# Reading a nanobody interface with a bacterial phasin domain protein

The target is a bacterial phasin domain-containing protein, and the sequence used here may represent just one of its domains.

Target sequence: MNIEQHMAAATRIERSLQKCTVQDWEMKIEGAMLAGTHWLNATLHRMGVTQPAADVFHSYLLTVNEYRRLCVAADETVRALSEIEDLRPPFVRGNWQGAQAAADRALALLSAIRVKVTQAG

The binder is a nanobody (VHH) of 121 residues.

Starting sequence: QVQLVESGGGSVQAGGSLRLSCAASGYTYRIAWIAWFRQAPGKGDERVAVIFIGTGWTNYADSVKGRFTISQDNAKNTVYLQMNSLKPEDTALYYCASFTRRFGGPGELNWGQGTQVTVSS

Predicted structure:
């Protein structure tokens, strides 16, 4: 996907997330991961680090060298998205207490990604 | 391979304090989070606290909020559980778990063997 397609997808997902309630903690975490992934790809394409034919899907599927290269380029965004990804095992799959707090954290991390990506542009 | 070693357990009277340590060893690039669990005799496992290593974000079980604090060393290879205002019902085997991101694959869960905490009336 190109930069404009990623930014449009992220914006649509964030608009849908605004309709979520406190009971929608799973959707908030999953949606934050999806929107955050689009923001990351938009900034990586803009910087020339990746091409539209080679989108990043999940940070944990990258090799060590690929992950380090992305962190050199977009450290804050990669780390924030990685935390959103890491909230899923305990709070989405594991049914741990505090899922609402985890969802709030995921949305806060997503907002930080969006601000970083849109203000750098 | 990540190995986890707990320490700091022991016997204490109600109202007392203990500090548990979870020392992580073995080379890993990305420990995502470390959590403390406890298993009381005849009961199932309870997650007591979690810390996300990259950002320091924490979450607690309701039963320990305000009494227990999870923290990490600045070197980020040891996690602590400060337990204050201990009650007899806190008596349990306390053990830590880590979730480690494997590059190019799924995450890996590792467990320590535990340290006993006994709180007498």
């Amino acid at each position: 996907m190109n930069i404009e397609q990623h930014m449009a997808a992220a914006t649509r997902i964030e608009r849908s997330l605004q309709k979520c309630t406190v009971q929608d903690w799973e959707m908030k975490i999953e949606g934050a991961m999806l929107a955050g992934t689009h923001w990351l790809n938009a900034t990586l394409h803009r910087m020339g680090v990746t091409q539209p034919a080679a989108d990043v899907f999940h940070s944990y599927l990258l090799t060590v060298n690929e992950y380090r290269r992305l962190c050199v380029a977009a450290d804050e965004t990669v780390r924030a998205l990685s935390e959103i990804e890491d909230l899923r095992p305990p709070f989405v799959r594991g049914n741990w207490q505090g899922a609402q707090a985890a969802a709030d954290r995921a949305l806060a991390l997503l907002s930080a990604i969006r601000v970083k990506v849109t203000q750098a542009g | 391979q990540v190995q986890l070693v707990e320490s700091g357990g022991g016997s204490v009277q109600a109202g007392g304090s203990l500090r548990l340590s979870c020392a992580a060893s073995g080379y890993t690039y990305r420990i995502a989070w470390i959590a403390w669990f406890r298993q009381a005799p005849g009961k199932g496992d309870e997650r007591v606290a979690v810390i996300f290593i990259g950002t320091g974000w924490t979450n607690y079980a309701d039963s320990v909020k305000g009494r227990f604090t999870i923290s990490q060393d600045n070197a980020k290879n040891t996690v602590y559980l400060q337990m204050n205002s201990l009650k007899p019902e806190d008596t349990a085997l306390y053990y830590c778990a880590s979730f480690t991101r494997r590059f190019g694959g799924p995450g890996e869960l590792n467990w320590g063997q535990g340290t006993q905490v006994t709180v007498s009336s």

Numbering is sequential along each chain and follows no antibody scheme. The site on the target is mostly helical. It includes a stretch from Tyr60 to Tyr67, an acidic patch of Glu83, Glu85 and Asp86, and a nonpolar surface formed by Leu87, Pro89, Pro90, Phe91 and the loop residue Trp96.

All structures and binding outcomes described here are computed, not measured. Each mutant is made from, and compared with, the current lead, meaning the best design so far.

## 1. N59P

Asn59, in the binder's CDR2, rests against target Phe91. Replacing it with proline is expected to reduce affinity sharply, and the starting design remains the current lead. The mutant has no reliable modelled binding position. Proline lacks a backbone NH and restricts the chain's shape, so it may distort this part of CDR2.

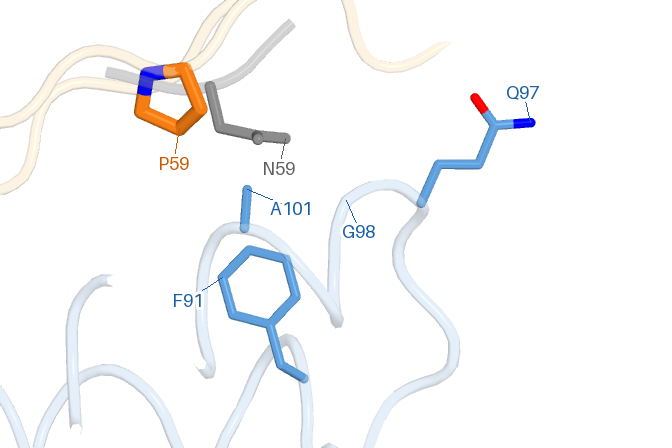
N59P near target Phe91, Gln97, Gly98 and Ala101, with the old side chain gray, the new one orange and target residues blue. The close-ups each come from a single predicted structure, whose polar contacts are dashed; the description keeps to bonds found in a majority of the models.

## 2. R102M

Arg102 in CDR3 only grazes target Tyr60. Methionine here is expected to enhance affinity, and R102M is carried forward. Met102 makes the same marginal contact, while binder Phe103 loses its packing with target Leu62 and Tyr67, and binder Gly104 loses its backbone hydrogen bond to that leucine. These changes do not explain the gain.

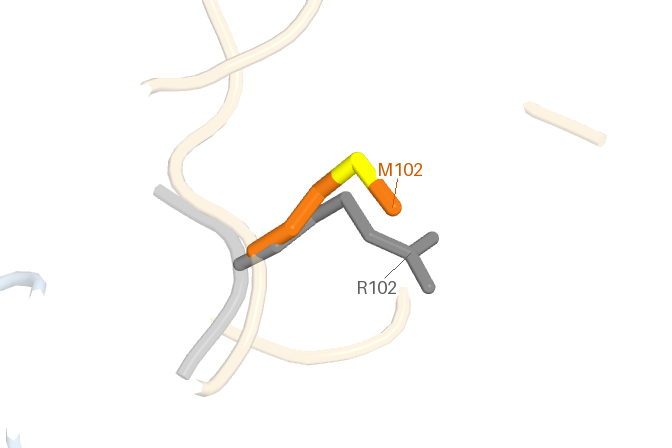
R102M, with no target residue close enough to be drawn.

## 3. F52K

Phe52 in CDR2 lies against target Asp86, Leu87 and Phe91. A lysine in its place is expected to reduce affinity, so it is not kept. Lys52 touches target Glu83 and forms a salt bridge with Asp86, but gives up Leu87 and Phe91. Binder Trp57 also leaves target Leu87, amid other shifts. The new charge pair probably cannot repay the loss of nonpolar packing.

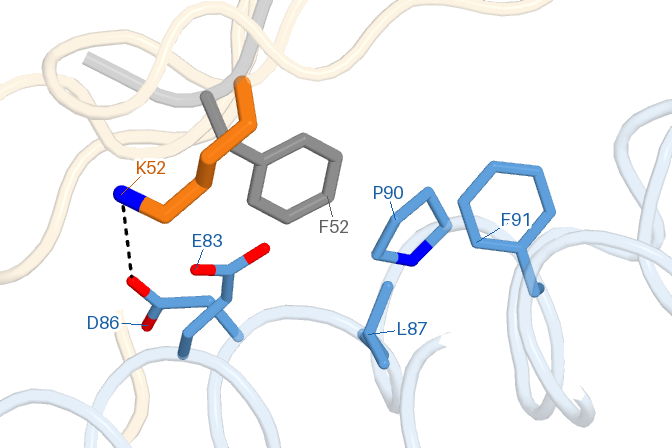
F52K beside target Glu83, Asp86, Leu87, Pro90 and Phe91.

## 4. R30Y

In the current lead, Arg30 of CDR1 forms a salt bridge with target Asp86. Substituting tyrosine is expected to reduce affinity, and the lead stands. Tyr30 hydrogen-bonds to target Arg68, binder Tyr29 loses target Tyr67, and binder Arg101 rearranges its polar contacts. A neutral ring seems a poor replacement for a positive charge facing the acidic patch.

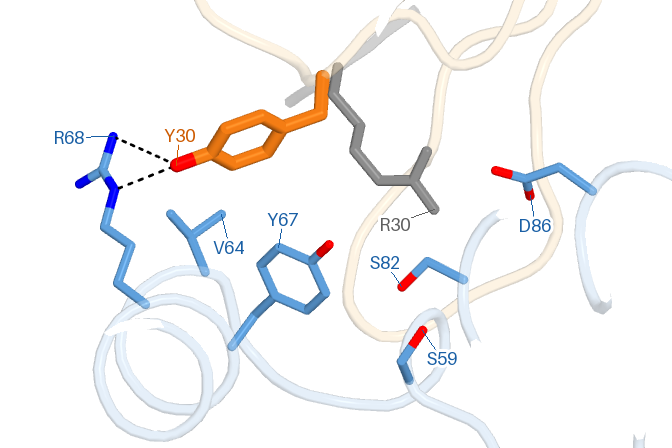
R30Y with target residues including Tyr67, Arg68 and Asp86.

## 5. A35L

The methyl group of binder Ala35 sits against target Trp96. Enlarging it to leucine is expected to reduce affinity greatly, so alanine stays. Leu35 still touches the tryptophan, but binder Trp33 and Phe37 no longer do, although new contacts appear elsewhere. The extra bulk likely pushes the target's ring out of a closely fitted pocket.

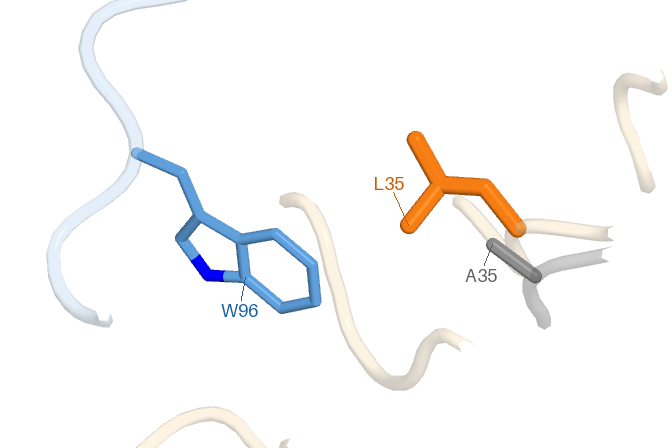
A35L next to target Trp96.

## 6. R101I

Arg101 in CDR3 leans on target Tyr60, hydrogen-bonds to the backbone of Glu85 and forms a salt bridge with Asp86. With isoleucine there, affinity is expected to be reduced, and the substitution is dropped. Ile101 keeps only the Tyr60 contact, which suggests that arginine's charged tip contributes something that packing alone cannot supply.

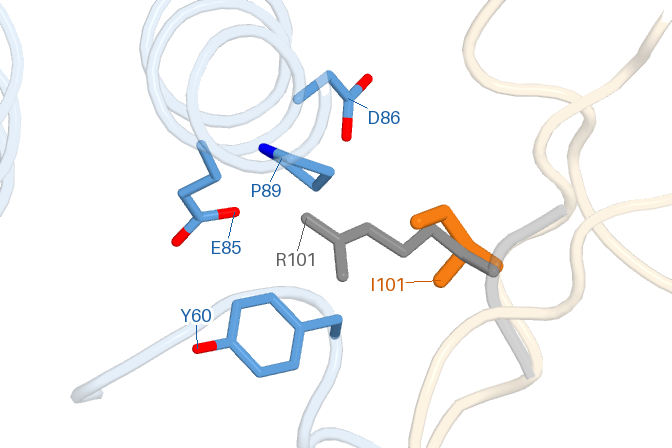
R101I among target Tyr60, Glu85, Asp86 and Pro89.

## 7. Y29I/R101V

This mutant changes binder Tyr29, which touches target Tyr67, together with binder Arg101, the partner of target Tyr60, Glu85 and Asp86. The pair is expected to reduce affinity severely and is set aside. No trustworthy arrangement of the complex emerges. Losing arginine's polar bonds plausibly contributes, as with R101I, but the two effects cannot be separated.

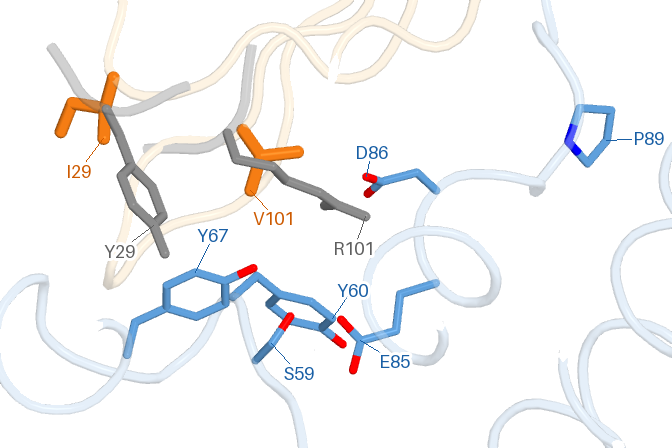
Y29I/R101V with target residues including Tyr60, Tyr67, Glu85 and Asp86.

## 8. F99V

Phe99 in CDR3 lies against target Pro89. A large reduction in affinity is expected when it becomes valine, so the current lead is unchanged. The mutant cannot be placed on the target with confidence. Aromatic rings pair well with proline rings, and the short, branched valine may fail to reach this one or to support the loop.

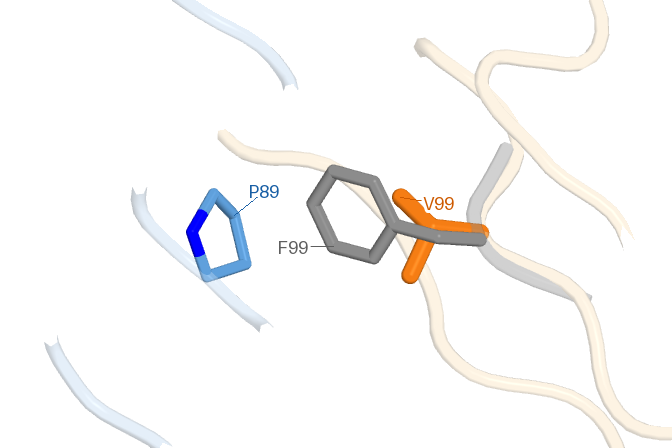
F99V beside target Pro89.

## 9. G54T/L109E

Gly54 in CDR2 just brushes target Arg79, while Leu109 in CDR3 has no lasting contact with the target. Together, the substitutions are expected to enhance affinity, and both join R102M in the current lead. Thr54 now rests against target Arg79, whereas binder Glu109 stays out of the interface. The added packing may help, but an indirect effect of the glutamate is also possible.

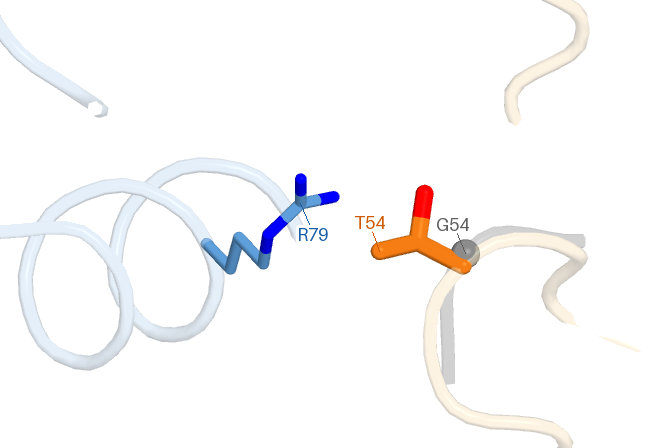
G54T beside target Arg79.

## 10. R30Q/G104K

Binder Arg30 pairs with target Asp86, and binder Gly104 lightly touches target Tyr60, Leu61 and Leu62. Changing them to glutamine and lysine is expected to reduce affinity strongly, and neither is kept. Gln30 loses the salt bridge and merely skims target Val64. Lys104 meets target Thr63 and forms a backbone hydrogen bond with Tyr60, while binder Arg101 loses its hold on target Tyr60 and the Glu85 backbone. Either substitution could be responsible.

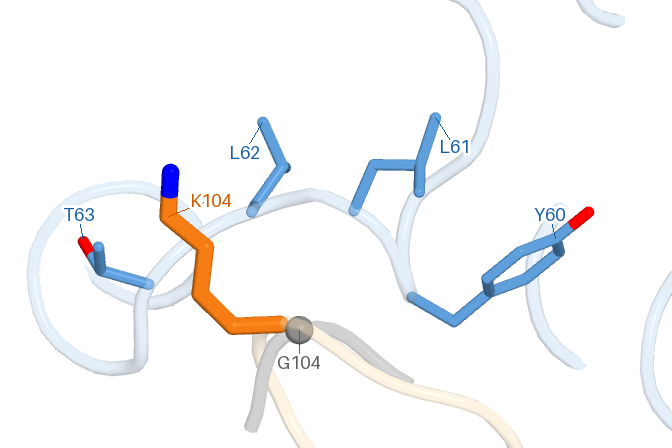
G104K alongside target Tyr60, Leu61, Leu62 and Thr63.

## 11. F103I

Phe103 in CDR3 contacts target Thr63 and Val64. Isoleucine is expected to leave affinity about the same, and the current lead retains phenylalanine. Ile103 still touches target Val64, so a smaller nonpolar side chain appears sufficient here.

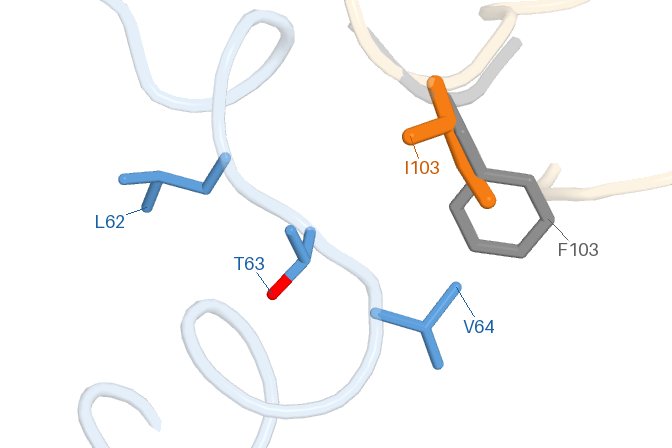
F103I near target Leu62, Thr63 and Val64.

## 12. R30N

Here binder Arg30, the salt-bridge partner of target Asp86, becomes asparagine. This is expected to reduce affinity greatly, and arginine stays. Asn30 finds no stable partner. Binder Arg101 shifts toward target Ser59, Ser82 and the Glu85 side chain, releasing Tyr60 and the Glu85 backbone. Asparagine probably lacks both the reach and the charge for this position, and unlike tyrosine it offers no alternative contact.

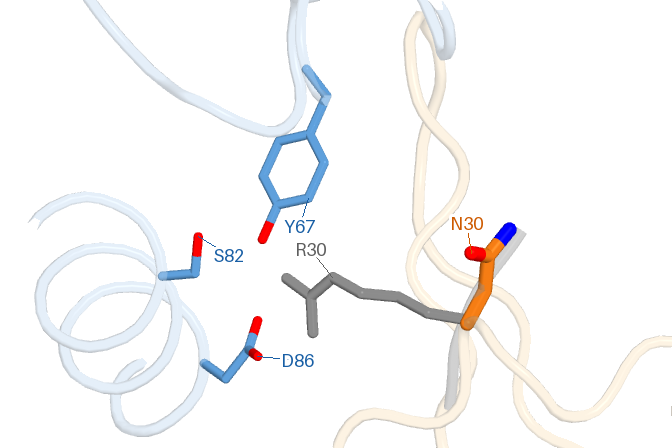
R30N with target Tyr67, Ser82 and Asp86.

## 13. R30K/F103Y

Lysine replaces binder Arg30, which pairs with target Asp86, and tyrosine replaces binder Phe103, which touches target Thr63 and Val64. The combination is expected to reduce affinity and is not adopted. Tyr103 extends its packing to target Tyr60 and Tyr67, but Lys30 only grazes Tyr67 and makes no salt bridge. Positive charge alone may therefore be insufficient at position 30, though neither substitution is tested separately.

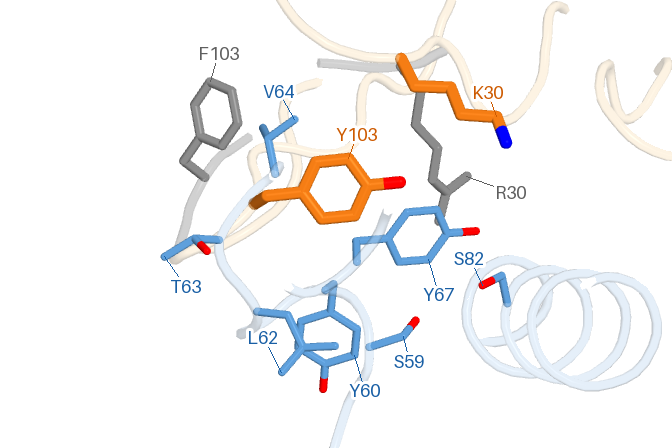
R30K/F103Y with target residues including Tyr60, Thr63, Val64 and Tyr67.

## 14. T55L

Thr55 in CDR2 sits against target Glu83 and hydrogen-bonds to both it and target Arg105. Leucine at this position is expected to reduce affinity by a wide margin, leaving the current lead in place. The mutant's binding position is uncertain. A likely cause is that leucine removes the hydroxyl and puts a larger, greasy group beside charged residues.

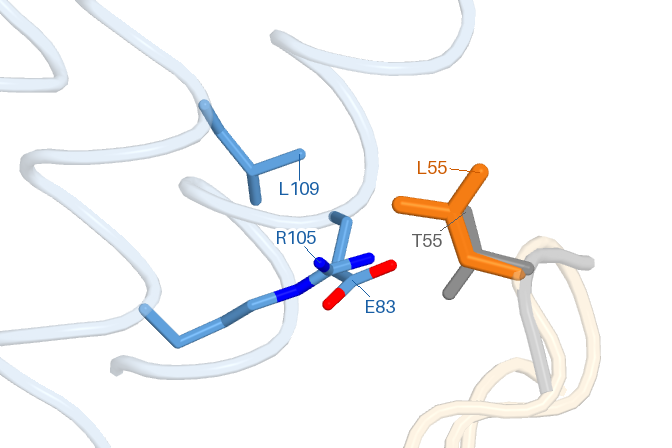
T55L laid onto the earlier design's pose, near target Glu83, Arg105 and Leu109.

## 15. A35I/P106M

Binder Ala35 touches target Trp96, and Pro106 in CDR3 makes glancing contact with target Tyr60. The double substitution is expected to reduce affinity steeply and is discarded. Ile35 remains against the tryptophan, Met106 has no persistent contact, and binder Arg47 loses its hydrogen bond to the backbone of target Gln97. Crowding at position 35 would agree with A35L, although removing proline may also loosen CDR3.

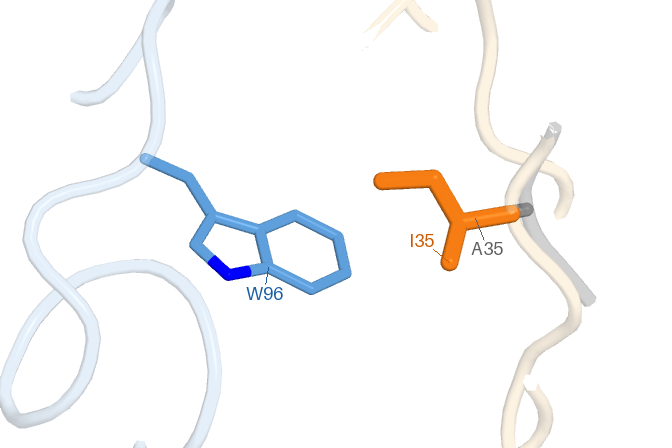
A35I next to target Trp96.

## 16. V50R

Val50 in CDR2 is another of the residues surrounding target Trp96. Introducing arginine is expected to reduce affinity sharply, so valine is retained. No dependable pose is predicted. A long, charged side chain is probably hard to accommodate in the compact, largely nonpolar space around that ring.

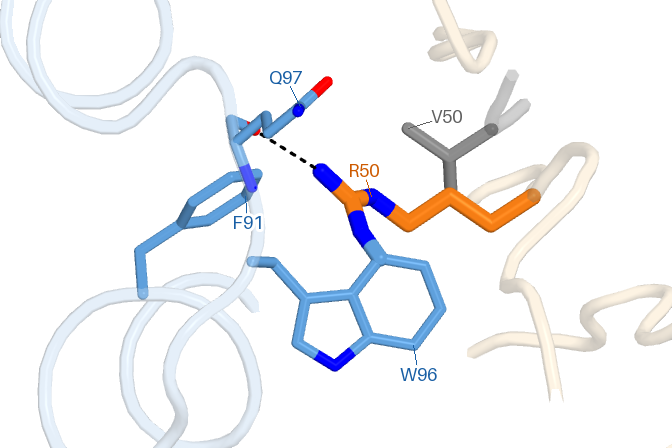
V50R near target Phe91, Trp96 and Gln97.

## 17. R30H/M102L

Binder Arg30 bridges to target Asp86, while binder Met102 scarcely reaches target Tyr60. Exchanging them for histidine and leucine is expected to reduce affinity, and the current lead holds. Neither new residue keeps a steady target contact, and binder Arg101 trades the backbone of target Glu85 for its side chain and Ser59. The lost salt bridge fits the other position 30 mutants, but M102L may also play a part.

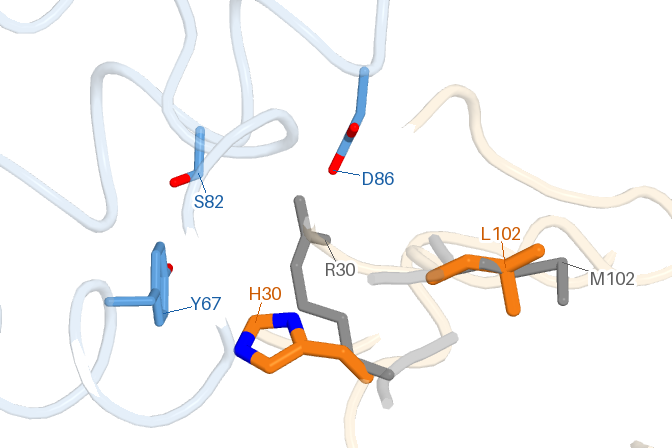
R30H/M102L with target Tyr67, Ser82 and Asp86.

## 18. T55S

Binder Thr55, which contacts target Glu83 and hydrogen-bonds to it and to target Arg105, becomes serine. The substitution is expected to enhance affinity and is carried forward. Ser55 keeps only the hydrogen bond to Glu83, and binder Thr54 no longer rests on target Arg79. Taken with T55L, this suggests that a small hydroxyl-bearing residue suits the position, though the contacts do not show why serine surpasses threonine.

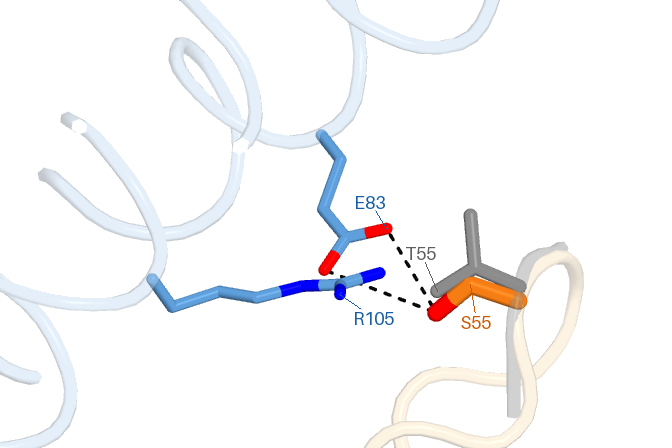
T55S beside target Glu83 and Arg105.

## The resulting design

The best design overall is G54T/T55S/R102M/L109E. Its interface is predicted with confidence, and the combined substitutions are expected to enhance affinity greatly over the start.

Final sequence: QVQLVESGGGSVQAGGSLRLSCAASGYTYRIAWIAWFRQAPGKGDERVAVIFITSGWTNYADSVKGRFTISQDNAKNTVYLQMNSLKPEDTALYYCASFTRMFGGPGEENWGQGTQVTVSS

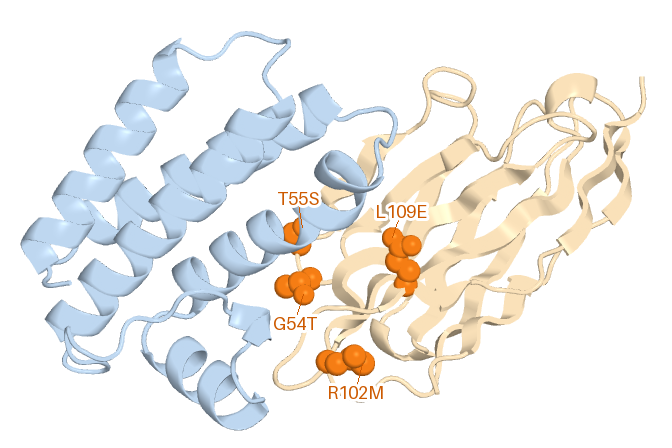
The whole final complex, with the target pale blue, the binder pale orange and side chains that differ from the start as orange spheres.

## What this target wants from a binder

The predictions favor a snug pocket around target Trp96, built from binder Trp33, Ala35, Phe37, Arg47 and Val50, with position 35 small and position 50 nonpolar. They also favor aromatic cover for the neighboring surface, where binder Phe52 and Trp57 meet target Leu87 and Phe91, and binder Phe99 meets target Pro89.

At the acidic patch, the preferred binder has arginines at 30 and 101, both paired with target Asp86, and a small hydroxyl-bearing residue at 55, best of all serine, facing target Glu83. Binder position 103 accepts either phenylalanine or isoleucine. Met102 and the Thr54/Glu109 pair are also favored in the binder, although the final contacts do not reveal why.

The predictions argue against bulk at binder positions 35 and 55, positive charge at 50 or 52, proline at 59, valine at 99, and replacing Arg30 or Arg101. Several disfavored mutants gain new contacts, so an added bond should always be weighed against the packing and charge pairing it displaces.